Q: The target is an acyl carrier protein from Bacillota: MEIKEKLLTLFKEILGMDDISETSNIFDMGGSSLTIYKISEQAKERYGLKVNPIDIMTYPTLEKLCLFLEEGTKQKSDDDNITARKNLRNRRRREGV

The starting design is a 72-residue minibinder: SMTFPERIIQFMIDGVPEIVDEDPALAERMLDTIFEGAERAVPDPKDLAEVRRHYEELKRIAQAAQRVKAAQ

Predicted complex (target, then binder):
């Protein structure tokens, strides 16, 4: 099951609505702090997805949240590669270059 | 036209009263989870300090409610 389908299932179940699209804003559909927290908890417990309520608040549609979760994994890997190459041969061996 | 730190603060202020009387342990876990995210998402230390101030106030309320409930 793809991340989008997993999150859609949670959005529908926890908001109690069947008519949710990828572009629907969770706050416009009556989402609250408690609702968003429950979605983040169930995403972790059911599907192993690491999503914080702040992430859902920042990317409040299924489309945006899925993109964030997919890009976060890819960007983190790319950033590690770039940072490692940039700093390994330099005269300083400390954090934060 | 609320700033991002102000939206986080409003998120906590709106959310805690909905559940704190019925399930104060959940209220505290929700606050801790929200603030953990805020620490990563709010870069300005002055903005984060303001978020922390509200978080700490609301957390004290949730902890007090837990003590009352545990005594029952």
């Amino acid at each position: 099951m793809e991340i989008k389908e997993k999150l859609l299932t949670l959005f529908k179940e926890i908001l109690g609505m069947d008519d949710i699209s990828e572009t629907s804003n969770i706050f416009d559909m009556g989402g609250s702090s408690l609702t968003i927290y429950k979605i983040s908890e169930q995403a972790k417990e059911r599907y192993g997805l690491k999503v914080n309520p702040i992430d859902i608040m920042t990317y409040p549609t299924l489309e945006k949240l899925c993109l964030f979760l997919e890009e976060g994994t890819k960007q983190k890997s790319d950033d590690d590669n770039i940072t490692a190459r940039k700093n390994l041969r330099n005269r300083r061996r400390r954090e934060g270059v | 036209s609320m700033t991002f730190p102000e939206r986080i603060i409003q998120f906590m202020i709106d959310g805690v009263p909905e559940i704190v009387d019925e399930d104060p342990a959940l209220a505290e876990r929700m606050l801790d989870t929200i603030f953990e995210g805020a620490e990563r998402a709010v870069p300005d230390p002055k903005d984060l300090a303001e978020v922390r101030r509200h978080y700490e106030e609301l957390k004290r309320i949730a902890q007090a409610a837990q003590r009352v409930k545990a005594a029952q």

How do the two sit together?

A: The binder uses two helices. On the first, F4, R7 and I8 rest against target M57, with I8 also reaching I54. Binder F11 nestles among target F27, S33, I36, P53 and M57 and makes a backbone hydrogen bond to S33. On the second helix, L26, M30 and T33 gather around target Y37. M30 also meets target L34, T33 and I34 lie against P53, and T33 has a backbone hydrogen bond to N52. All structures and outcomes here come from computed predictions, not measurements.

Q: Binder P5, on the first helix, has no lasting target contact. Does P5->A undermine what the starting design does well?

A: No, it is predicted to keep pace. Alanine is equally out of touch with the target, and proline stays.

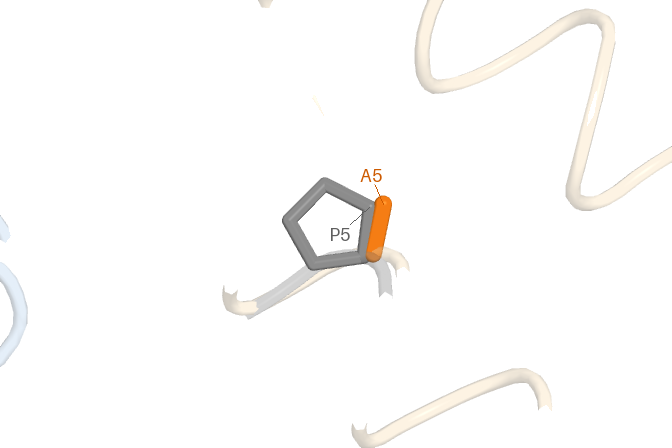
P5->A, with no target residue near enough to draw; close-ups show the old side chain in gray, the new in orange and target residues in blue. In every panel, a dashed line is a polar contact in that particular model; the description keeps to bonds found in a majority of the models.

Q: Binder G37, on the second helix, just brushes target N52 and I54. Can I order G37->A without worrying about losing binding?

A: Yes, predicted binding holds steady. The added methyl settles against both residues, but binder T33 loses its backbone hydrogen bond to N52. The two effects may cancel, and glycine stays.

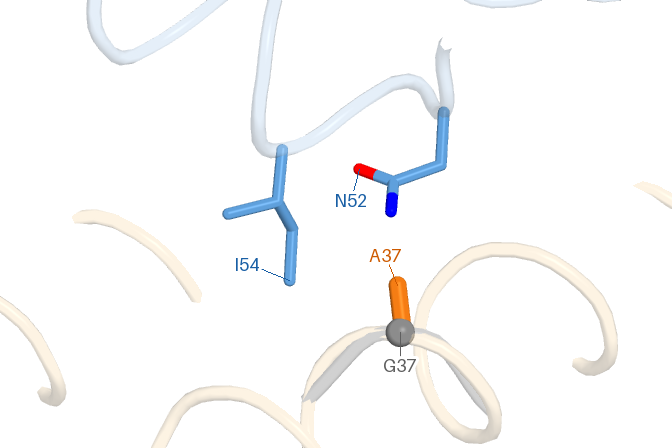
G37->A beside target N52 and I54.

Q: Binder L26 lies against target Y37. Would L26->V strengthen the grip?

A: No, modelled binding stays roughly where it was. The shorter valine only grazes Y37, and the binder shifts so that its E18 meets target L34 and hydrogen-bonds to that residue's backbone. This may offset the lost packing. The substitution is not kept.

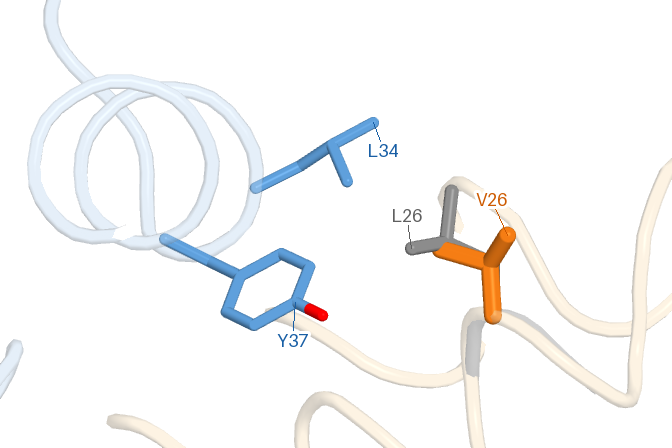
L26->V with target L34 and Y37.

Q: Binder I8 sits against target I54 and M57. Should I prioritize I8->F?

A: No, predicted binding falls sharply. The design has no reliable placement on the target, so there are no new contacts to interpret. Possibly the rigid ring is too bulky for the space isoleucine fills. I8 stays.

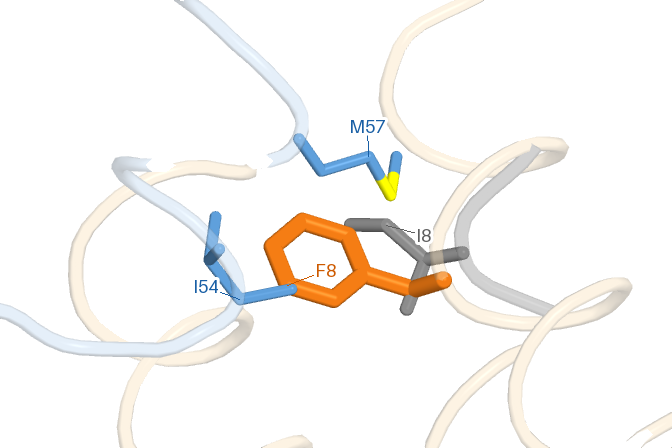
I8->F laid onto the earlier design's pose, with target I54 and M57.

Q: Back at binder L26, the leucine against target Y37, how would you describe the impact of L26->E?

A: Positive, according to the prediction. Glutamate still lies against Y37 and adds a hydrogen bond to it, while binder E18 comes to rest on target L34. Tyrosine offers both a ring and a hydroxyl, so it plausibly suits a side chain with a carbon stem and a polar tip. This becomes the working design.

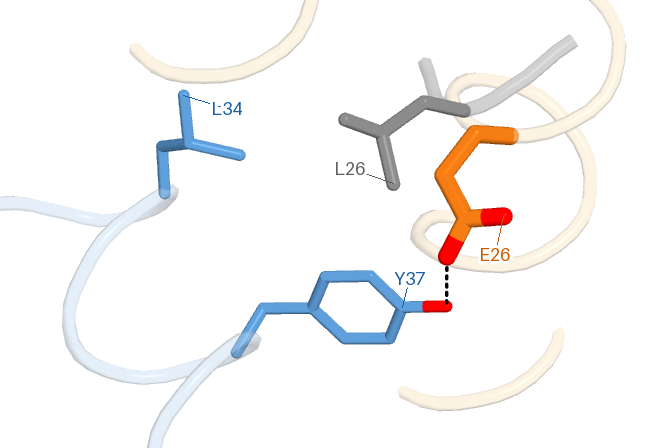
L26->E with target L34 and Y37.

Q: Binder E18, on the first helix, now touches target L34. Does E18->F undermine what the working design does well?

A: Yes, it is predicted to undermine it. Although a hydrophobic ring seems a natural partner for leucine, this one hardly reaches L34. The flexible glutamate probably fits this spot better, and it stays.

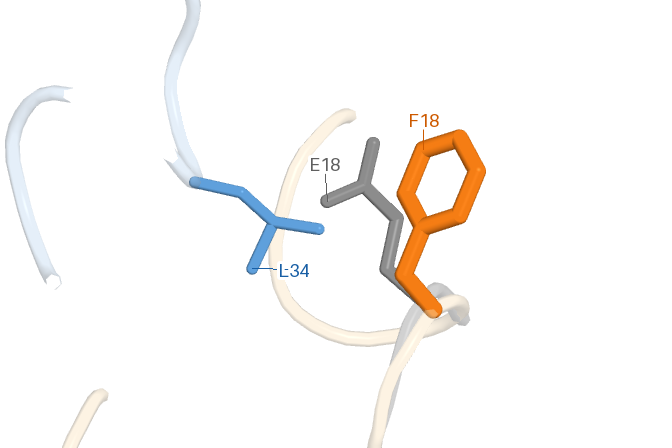
E18->F near target L34.

Q: Binder F11 sits among target F27, S33, I36, P53 and M57. Can I order F11->Y without fear of losing binding?

A: No, binding is expected to drop steeply. Tyrosine keeps most of those contacts and adds a hydrogen bond to the backbone of S33, and binder E18 gains one to the backbone of target L34, but contact with F27 is gone. The likely trouble is that a hydroxyl is costly to bury in this snug, largely nonpolar pocket. F11 stays.

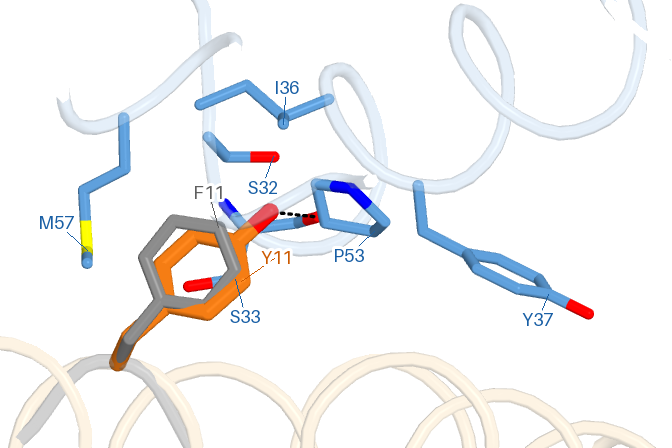
F11->Y among target S32, S33, I36, Y37, P53 and M57.

Q: Binder P5 still has no stable target contact. With E26 in place, would P5->A strengthen the grip?

A: No, computed binding is again about level. Alanine remains clear of the target. Elsewhere, binder M30 touches target S33 and binder E26 comes near the like-charged target E41, with no evident net effect. The working design is unchanged.

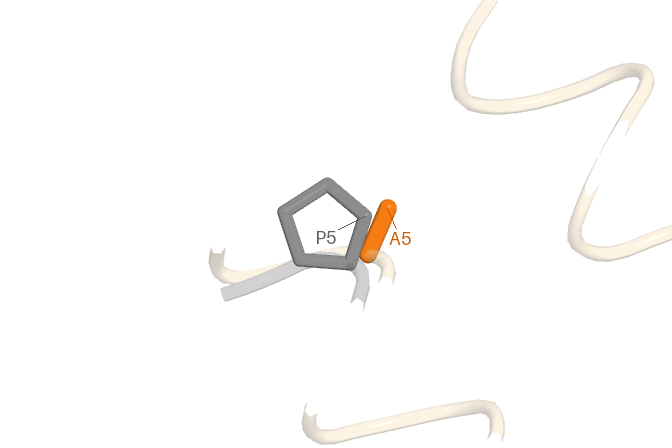
P5->A in the design carrying E26, with no target residue near enough to draw.

Q: Binder M30, on the second helix, rests on target L34 and Y37. Should I prioritize M30->L?

A: No, predicted binding falls a long way. Leucine keeps Y37 but misses L34, and the binder shifts. Its E18 leaves L34, its T33 leaves Y37, its R7 loses a hydrogen bond to the backbone of target M57, and its E26 nears the negative E41. Binder I19 now meets Y37 and binder R40 forms a salt bridge with target D55, but these do not compensate. A branched side chain may fit poorly where the slender methionine lies, so M30 stays.

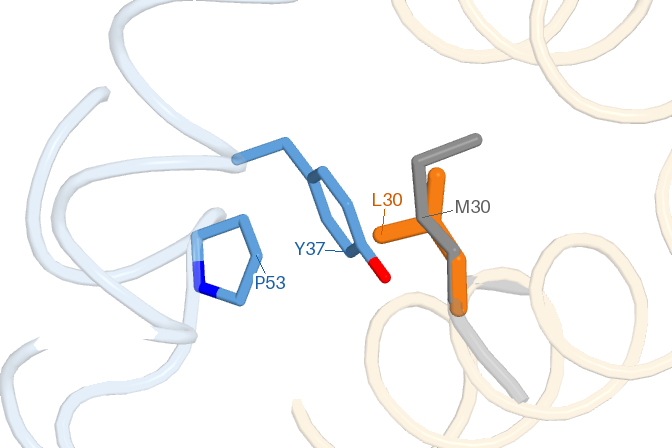
M30->L with target Y37 and P53.

Q: Binder E26 lies against target Y37 and hydrogen-bonds to it. What is the impact of E26->P?

A: Strongly negative in the prediction. Proline scarcely touches Y37 and cannot make the hydrogen bond, and binder T33 also comes away from that ring. Valine made little contact here too yet matched leucine, so proline's constraint on the helix backbone may add to the cost. E26 stays.

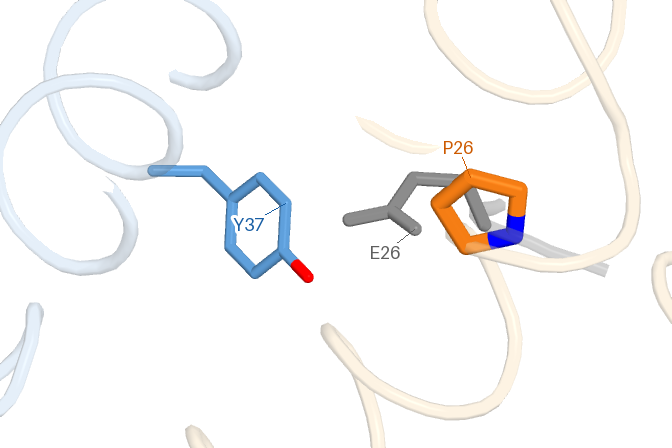
E26->P beside target Y37.

Q: Returning to binder M30 and its contacts with target L34 and Y37, does M30->I undermine the working design?

A: Yes, and the predicted loss is large. Isoleucine touches only Y37. The salt bridge from binder R40 to target D55 appears again, but binder R7 loses its hydrogen bond to M57, E18 leaves L34, and E26 no longer packs against Y37. Both branched replacements disturb contacts on both helices, which suggests that methionine's shape helps seat the whole binder. It stays.

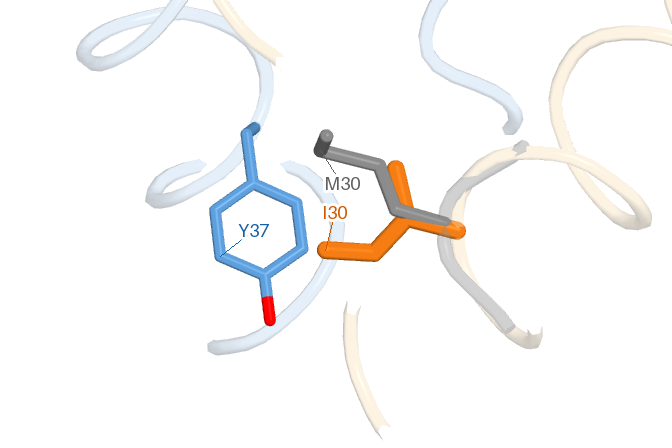
M30->I beside target Y37.

Q: Binder I34, on the second helix, leans on target P53. Can I order I34->T without risking binding?

A: No, predicted binding drops. Threonine only skims target N52, P53 and I54. Being smaller and more polar, it probably covers the nonpolar proline ring less well. I34 stays.

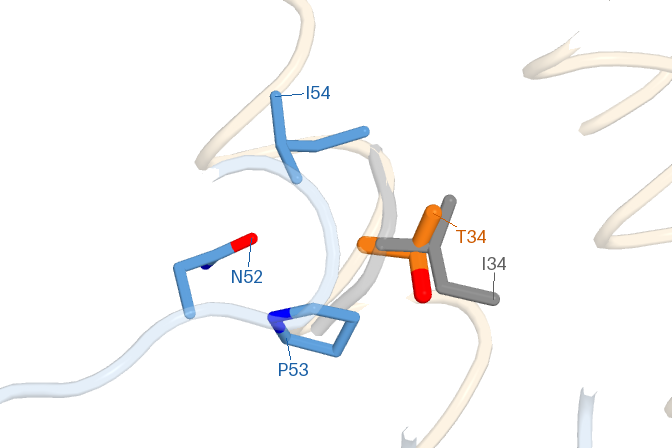
I34->T with target N52, P53 and I54.

Q: Binder D14, on the first helix, lightly touches target S33. Would D14->S strengthen the grip?

A: No, modelled binding barely moves. Serine hydrogen-bonds to S33, and binder M30 also meets that residue. The new bond may merely replace one with water. The substitution is not carried forward.

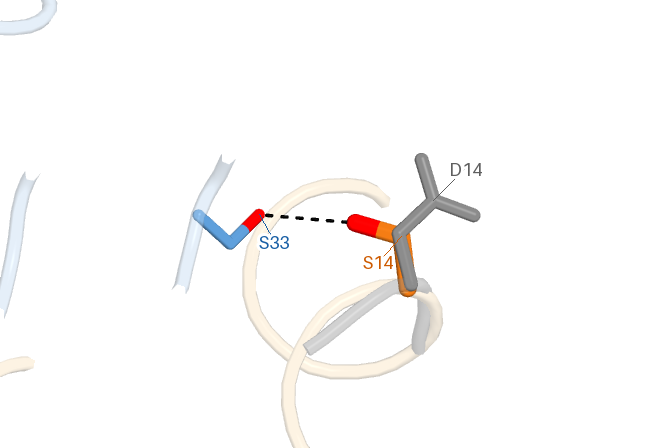
D14->S beside target S33.

Q: Binder R29, on the second helix, grazes target Y37. Should I prioritize R29->K?

A: There is no particular reason to, as predicted binding is about the same. Lysine forms a salt bridge with target E41, and binder M30 touches target S33. Charge pairs exposed to water often contribute little, which may apply here. R29 stays.

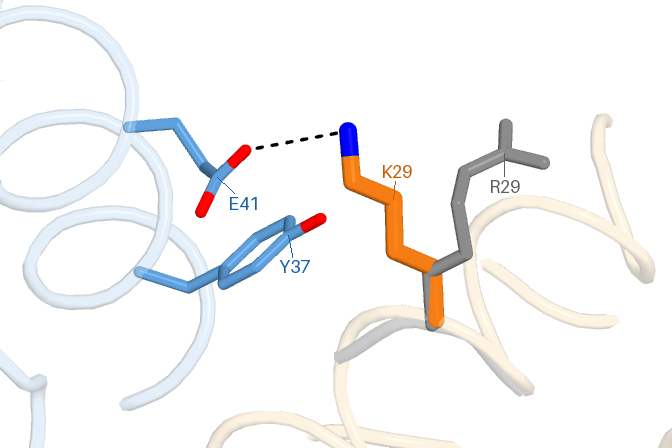
R29->K with target Y37 and E41.

Q: Binder P17, in the first helix, makes no persistent target contact. How would you describe the impact of P17->E?

A: The predicted effect is positive. The new glutamate has no lasting contact either, but its neighbor E18 gains hydrogen bonds to target S32 and to the backbone of S33 and L34. Removing proline may let the helix position E18 better. Backbone NH groups at the start of a helix, as in this part of the target, are good partners for a carboxylate. E17 joins E26 in the working design.

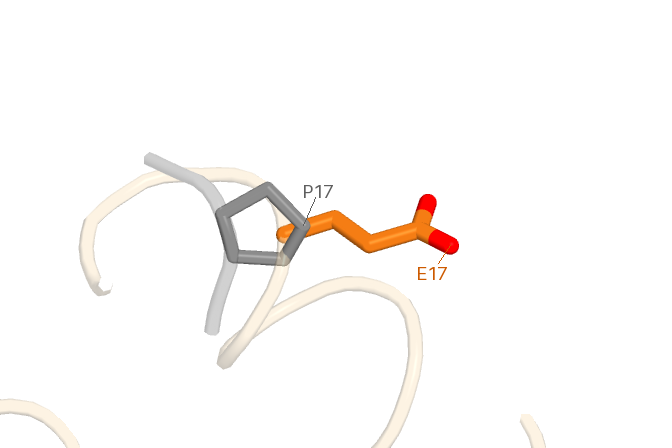
P17->E, with no target residue near enough to draw.

Q: Binder R29 still only brushes target Y37. Does R29->I undermine the working design?

A: No, it is predicted to keep pace. Isoleucine touches Y37 just as faintly. With arginine, lysine and isoleucine faring alike, this position seems peripheral, and R29 stays.

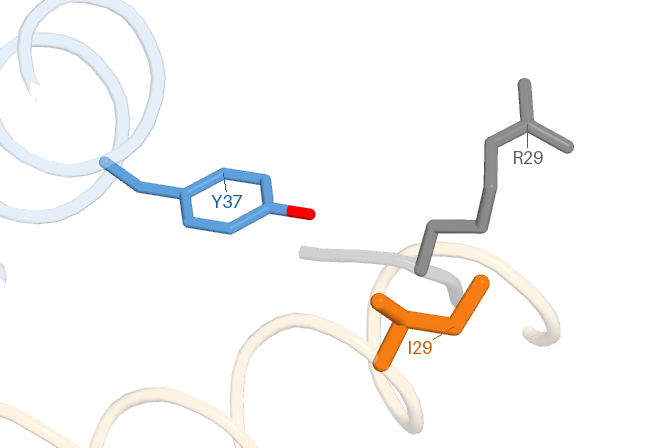
R29->I near target Y37.

Q: Which design comes out best overall?

A: The one carrying L26->E and P17->E. It is predicted to bind far better than the starting design, with a confidently modelled interface. Its sequence is: SMTFPERIIQFMIDGVEEIVDEDPAEAERMLDTIFEGAERAVPDPKDLAEVRRHYEELKRIAQAAQRVKAAQ

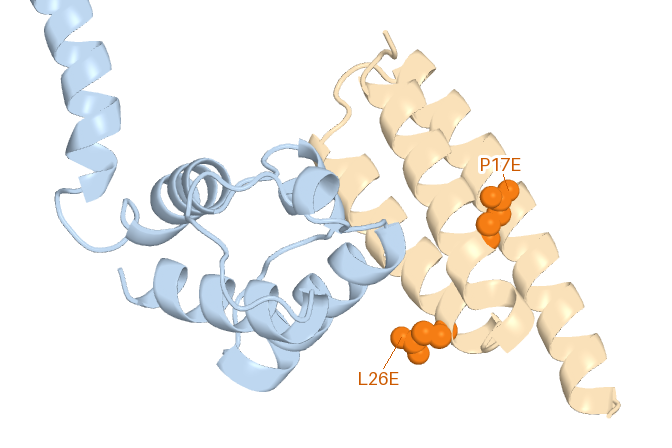
The whole final complex, with the target in pale blue, the binder in pale orange and the side chains that differ from the start as orange spheres.

Q: What does this target want from a binder?

A: The predictions favor a closely fitted nonpolar center. That means phenylalanine at binder position 11 against target S33, I36, P53 and M57, isoleucines at 8 and 34 over target I54 and P53, and unbranched methionine at 30 against Y37. Binder F4, R7, I19 and T33 also contribute contacts, though no substitution tests them.

Around that center, they favor glutamate at binder position 26 to hydrogen-bond with target Y37, and at 18 to meet target S32 and the backbone of S33 and L34, helped by glutamate in place of proline at 17. Binder positions 5, 14, 29 and 37 tolerate the substitutions tried, and extra contacts there bring no predicted gain.

The predictions argue against phenylalanine at 8 or 18, tyrosine at 11, proline at 26, leucine or isoleucine at 30, and threonine at 34.